# Changing a helical minibinder against a DUF2249 protein

Our starting design is a 94-residue helical minibinder, and its target is a DUF2249 domain-containing protein from Rhodospirillales.

Target sequence: MVEDTNARDASVDDAIPSFDLRGLEPPQPAVAILTLIDGPDCGDAILVRLEREPIFLYPELLERGWRWELVSSLPGDVNLRLTRNLRKTE

Starting binder: SRRARRLLRFILFVVLDLFYDKPEIVEDIEEELRIIDEEDDEELDDAVIERAVRALKRHIKKPSIVRDLARILDEYMPRYRGVAKRIVRRLLAR

Predicted structure:
């Protein structure tokens, strides 16, 4: 009975919260993302759907110990995975 | 004060996101962020604060945008309300 060491590929990926922020006027989507990741209930990863890539948010994410991955990008439909930086908590 | 640095960085980020498709504005505002980030002292020099405010006034022409900024600051930066009100008043002053 060897226990799985929680290798991150269990069913946890199916539970990553997803937020659709399209329809909001700038700068509200970027501010909403900061609200989500600063919130006490935010886990280690979220998916956000946006109308454009929020490039000016990225320095703020780094300050908060988060990183980003552009999952897909089409005009008006950008999907971004945000992940808490596990080796760098500030 | 140290509060002025944190608040100005947040304001400049909000303005960058708001004007993301205006390259001239983005360039000016990114310069102010670079200057603030290069300051060694935790307290910003008043001259650095003043130039950032002038850059914001140069590009934010509509009072409604300043009022929207004020609402964002009040909701997301409540610990900075005093400094935020002073900066907002300077942005509205003509």

The binder's first helix does most of the touching. Its F13 lies against target A30, L34, F56, L57 and E60, while its R6, R9 and D17 form salt bridges. Binder L16, Y20 and V26 gather around target F56, and helix 4 reaches target V31 and T35.

All structures and outcomes here are computed predictions, with nothing measured. Each variant changes the binder and is compared with the current lead, initially the starting design.

## 1. Positions 13, 18 and 20

Q: Would you expect F to M at position 13, L to I at 18 and Y to E at 20 to destabilise the complex?

A: Yes, severely, in the prediction, and no reliable pose emerges. In the lead, binder F13 and Y20 both press on target F56, while binder L18 only grazes target P26 and P27. Losing the aromatic rings may be responsible, but the changes cannot be separated.

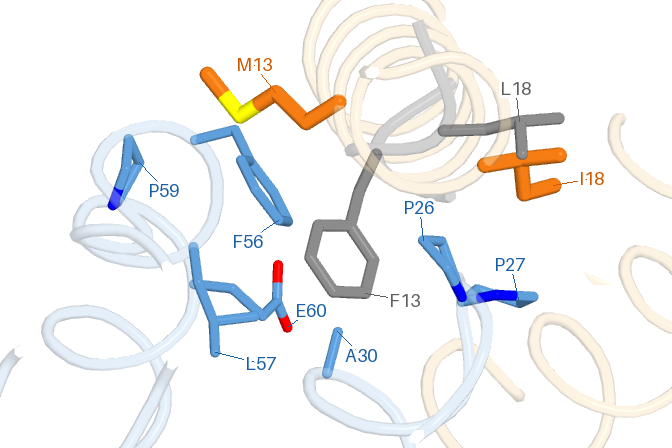
F to M at 13 and L to I at 18 near target P27, F56 and E60, with old side chains gray, new ones orange and target residues blue. Throughout, dashed lines are the polar contacts of just the one model drawn; the description keeps to bonds found in a majority of the models.

## 2. Position 26

Q: Is V to A at position 26 better, worse or a tie?

A: Predicted to be far worse, with no dependable placement. This helix 2 valine rests against target F56, and alanine is probably too short to fill that space.

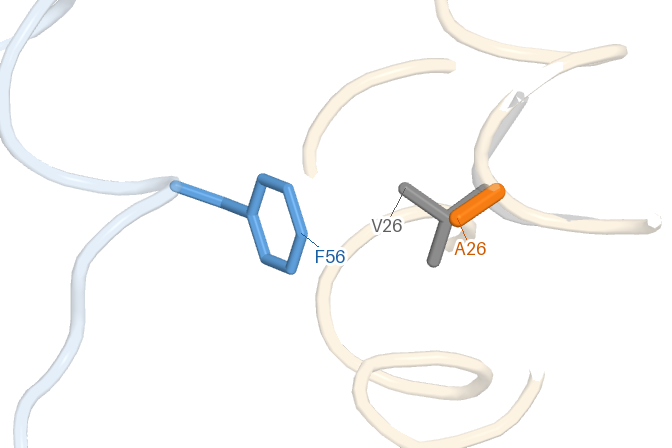
V to A at 26, overlaid on the lead's pose beside target F56.

## 3. Position 68

Q: Should D to E at position 68 leave binding intact or change it?

A: Predicted binding stays about the same. The longer side chain reaches from helix 4 to hydrogen-bond with target Q28, where aspartate had no steady contact. Binder R6 and Y76 also gain polar contacts, yet no clear benefit follows, and D68 stays.

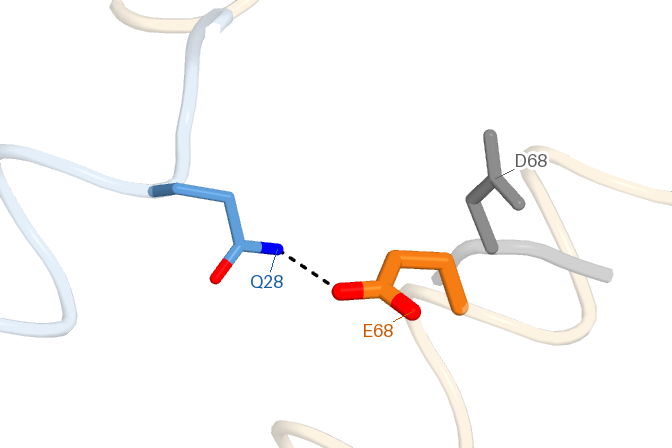
D to E at 68 with target Q28.

## 4. Positions 6, 10 and 26

Q: Would R to Y at position 6, F to L at 10 and V to A at 26 destabilise the complex?

A: Yes, greatly, by prediction, leaving the pose uncertain. The lead's R6 pairs with target E60, and its F10 brushes target L34. Alanine at 26 was enough for this outcome alone, so we learn little about the other changes.

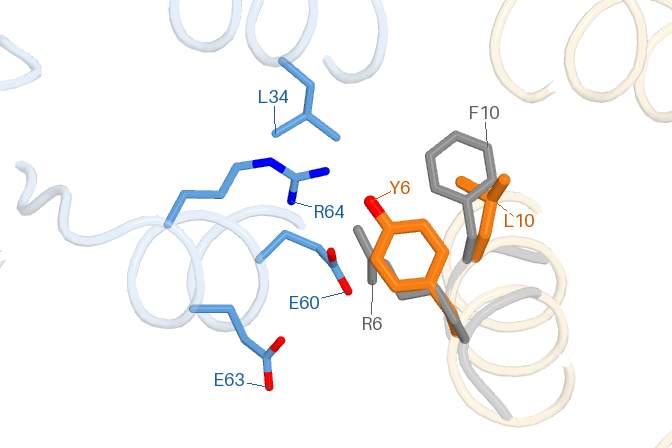
R to Y at 6 and F to L at 10, overlaid on the lead's pose near target L34, E60, E63 and R64.

## 5. Positions 33, 75 and 83

Q: How would you tag L to A at position 33, E to K at 75 and V to L at 83: better, worse or tie?

A: Far better in the prediction, and this becomes the current lead. These positions, in helices 2, 4 and 5, have no steady target contact before or after, so contacts do not explain the gain. All three changes carry forward.

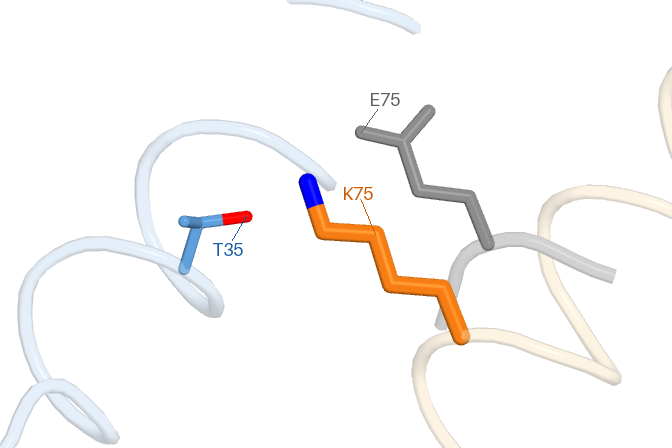
E to K at 75 with target T35.

## 6. Positions 9, 14 and 75

Q: Do R to H at position 9, V to S at 14 and K to N at 75 preserve binding or alter it?

A: They sharply weaken predicted binding, and no trustworthy pose remains. The lead's R9 pairs with target E63, its V14 touches target P27, and its K75 has no steady partner. Losing either the charge pair or the nonpolar contact could matter.

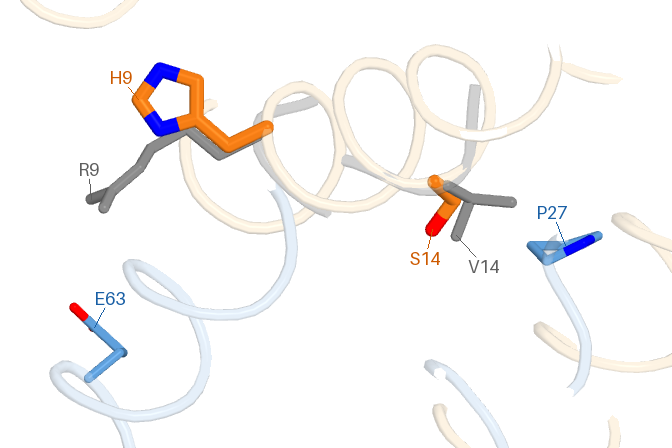
V to S at 14 and R to H at 9, overlaid on the lead's pose with target P27 and E63.

## 7. Position 13

Q: Would you expect F to H at position 13 to destabilise the complex?

A: Yes, the complex is likely much less stable, and its pose is unresolved. Binder F13 covers a largely nonpolar patch including target A30, L34, F56 and L57. Histidine's smaller, polar ring probably suits it poorly.

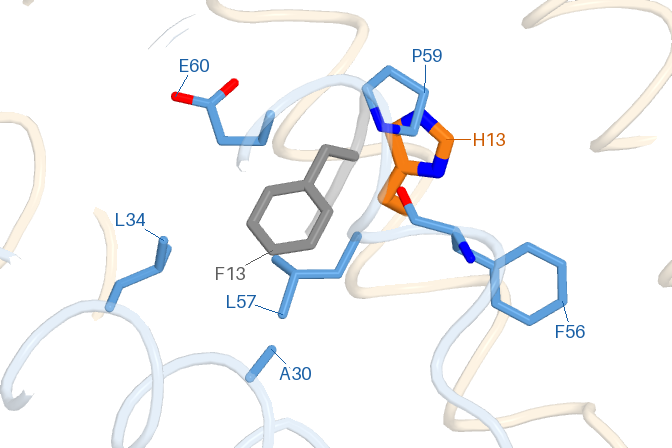
F to H at 13 among target A30, L34, F56, L57 and E60.

## 8. Position 18

Q: Better, worse or tie for L to I at position 18?

A: Better, as modelled, and it joins the current lead. Leucine only skims target P26 and P27, whereas isoleucine settles against P27. Branching nearer the backbone seems to put its carbons where the proline ring can meet them.

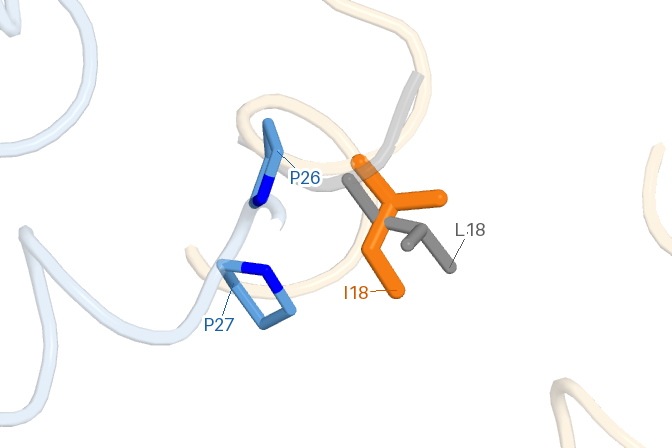
L to I at 18 beside target P26 and P27.

## 9. Positions 17, 20 and 83

Q: Should D to A at position 17, Y to E at 20 and L to R at 83 leave binding intact?

A: No, predicted binding is far worse. Binder A17 still touches target P27 but loses the salt bridge and backbone hydrogen bond to target R52. Binder E20 forms its own bridge to R52 and still meets target F56, but loses target P26. Position 83 stays out of steady contact. The replacement bridge is apparently not enough, though no single change can be blamed.

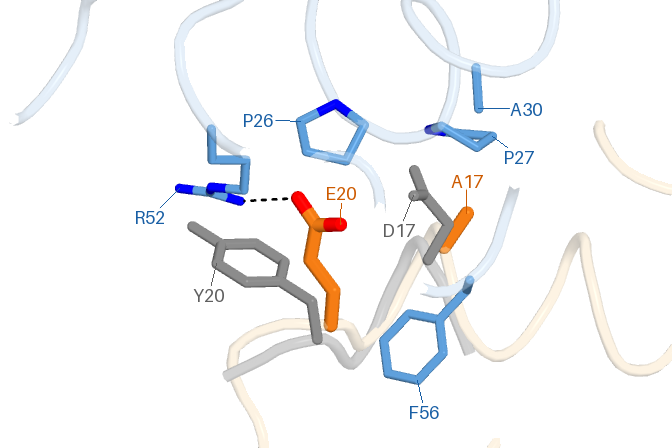
D to A at 17 and Y to E at 20 near target P26, P27, R52 and F56.

## 10. Position 6

Q: Would R to Y at position 6 destabilise the complex?

A: Yes, it is likely destabilised. Tyrosine removes a positive charge near target R64 and hydrogen-bonds to that residue, but gives up the salt bridge with target E60. The bridge appears to be worth more.

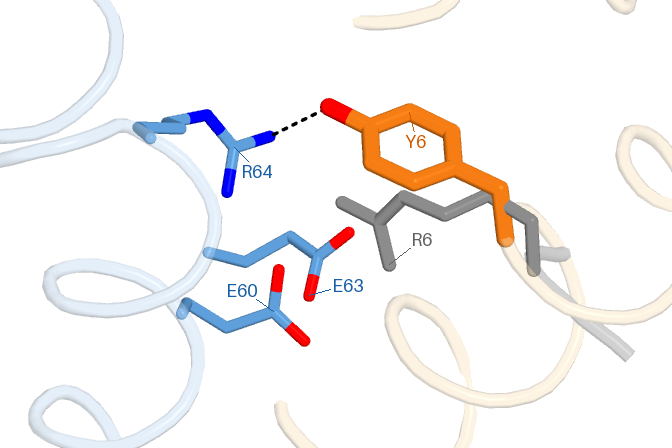
R to Y at 6 with target E60, E63 and R64.

## 11. Position 13

Q: Which tag fits F to L at position 13: better, worse or tie?

A: Worse, by a large predicted margin. Leucine keeps target L57 and E60 but loses A30, V31, L34 and F56. Binder F10 picks up target V31, while binder Y20 loses target P26 and binder Y76 loses its hydrogen bond to target T35. Being nonpolar seems insufficient here without phenylalanine's broad ring.

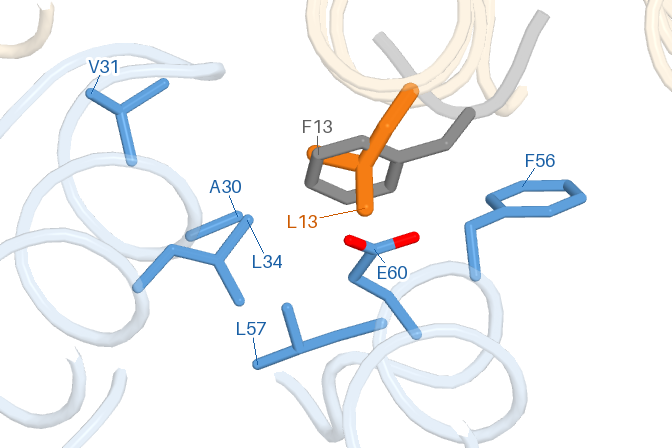
F to L at 13 among target A30, V31, L34, F56, L57 and E60.

## 12. Position 14

Q: Does V to N at position 14 leave binding intact or change it?

A: It changes predicted binding much for the worse, with no credible docking arrangement. Valine sits against target P27, whose nonpolar ring would offer asparagine's amide no hydrogen-bonding partner.

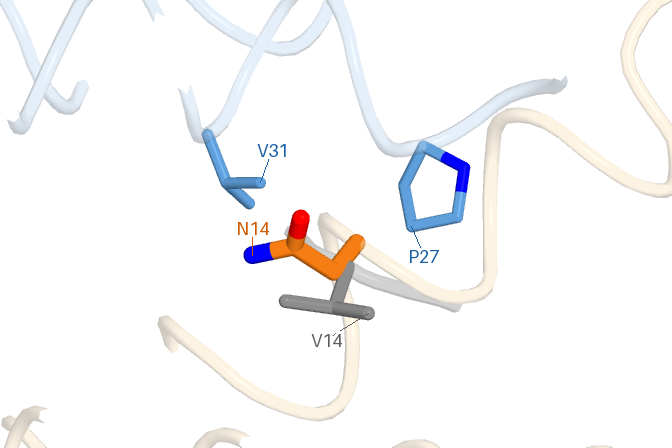
V to N at 14, overlaid on the lead's pose near target P27 and V31.

## 13. Position 76

Q: Would you expect Y to L at position 76 to destabilise the complex?

A: No, the complex is likely much more stable, making this the current lead. Tyrosine on helix 4 touches target V31 and T35 and hydrogen-bonds to T35. Leucine keeps V31 and reaches target L34 instead, while binder K75 now rests on T35. The nonpolar fit apparently outweighs the lost hydrogen bond.

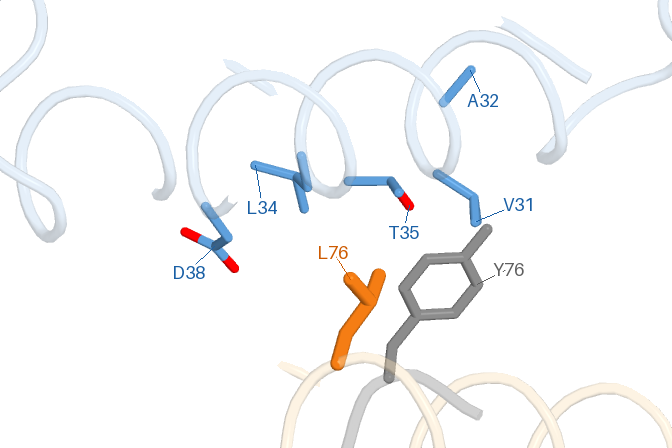
Y to L at 76 near target V31, L34 and T35.

## 14. Position 10

Q: Is F to L at position 10 better, worse or a tie?

A: Predicted to be worse. In the current lead, binder F10 lies against target L34 and E60. Leucine only grazes these and target R64, and binder R6 loses its packing against target E63. The smaller side chain probably falls short.

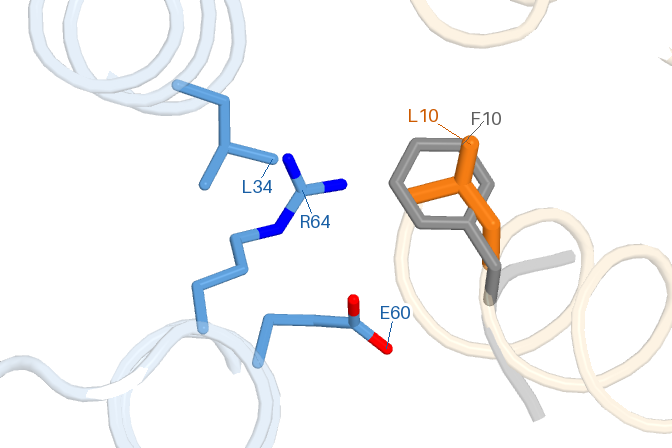
F to L at 10 with target L34, E60 and R64.

## 15. Position 14

Q: Should V to I at position 14 preserve binding or alter it?

A: Predicted binding is essentially intact. Both branched, nonpolar side chains meet target P27, and the extra carbon finds no new partner. Valine stays.

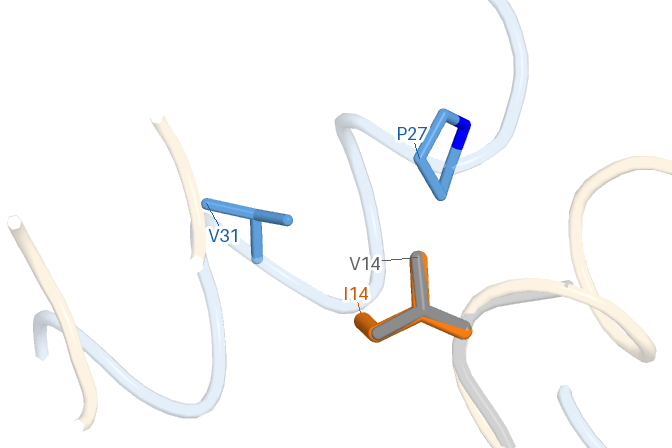
V to I at 14 beside target P27 and V31.

## 16. Position 10

Q: Would F to Y at position 10 destabilise the complex?

A: Yes, it is likely destabilised a great deal. Tyrosine still meets target L34 and E60, and binder R9 even gains a salt bridge with target E63, so the contacts do not explain the drop. The added hydroxyl may be hard to accommodate.

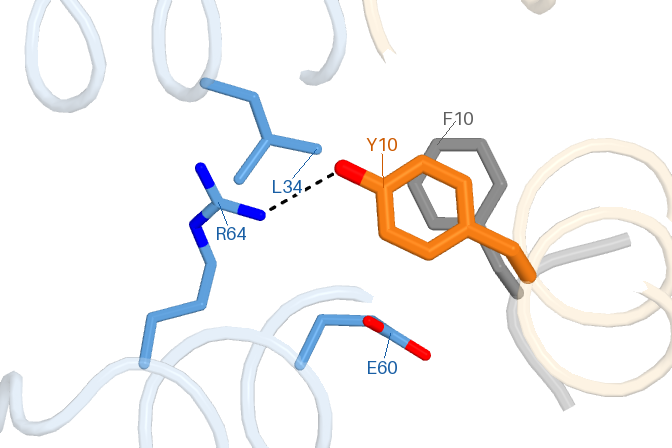
F to Y at 10 with target L34, E60 and R64.

## 17. Position 26

Q: Better, worse or tie for V to P at position 26?

A: Far worse in the prediction, with no convincing pose. Proline may distort helix 2 or, like alanine, fail to reproduce valine's fit against target F56.

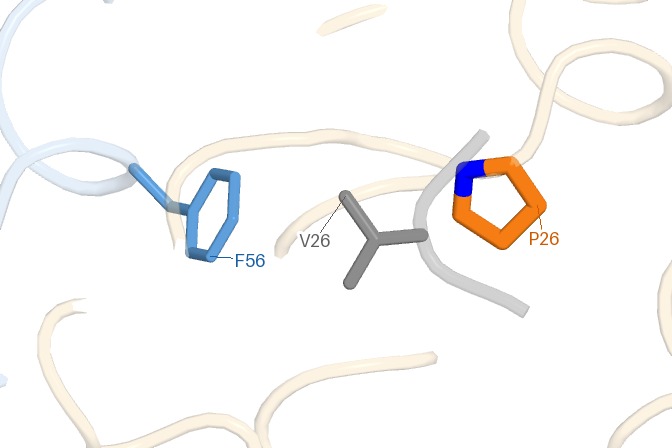
V to P at 26, overlaid on the lead's pose beside target F56.

## 18. Position 17

Q: Does D to N at position 17 leave binding intact or change it?

A: It changes predicted binding for the worse. Asparagine keeps target P27 but loses both the salt bridge and the backbone hydrogen bond to target R52, although binder R9 gains a bridge to target E63. With the shape so similar, aspartate's charge is probably what matters.

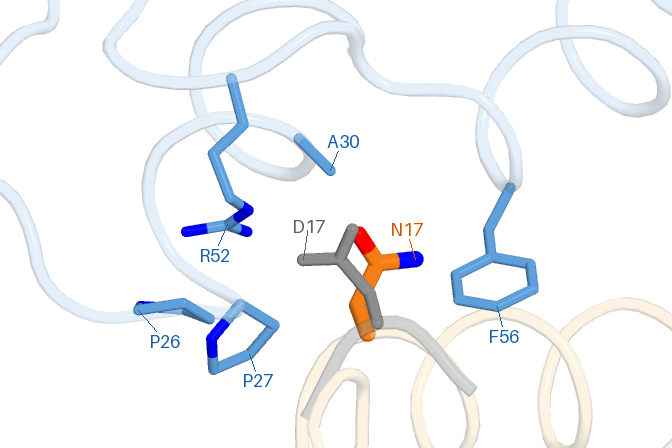
D to N at 17 near target P26, P27 and R52.

## What this target wants

The best design is variant 13, predicted to bind far better than the start, with a confidently modelled interface. It carries A33, K75, L83, I18 and L76.

Final binder: SRRARRLLRFILFVVLDIFYDKPEIVEDIEEEARIIDEEDDEELDDAVIERAVRALKRHIKKPSIVRDLARILDKLMPRYRGLAKRIVRRLLAR

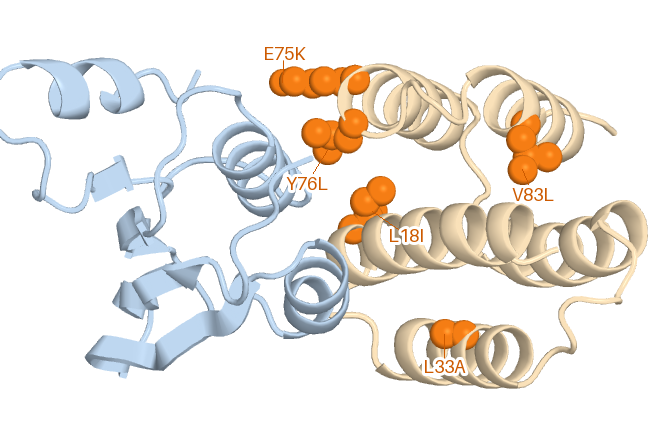
The final complex, with the target pale blue, the binder pale orange and side chains that differ from the start as orange spheres.

The predictions favor a closely fitted nonpolar center. That means phenylalanine at binder positions 13 and 10, over the surface around target L34 and E60, and valine at 26 against target F56, alongside binder L16 and Y20. Target P27 suits branched nonpolar side chains, valine or isoleucine at 14 and isoleucine at 18, while leucine at 76 fits target V31 and L34.

Around that center, the predictions favor complementary charges: binder D17 for target R52, and binder R6 for target E60 and E63. They argue against removing those charges, shrinking the phenylalanines, putting polar groups at 10, 13 or 14, or using alanine or proline at 26. An extra hydrogen bond alone is no assurance of a predicted gain.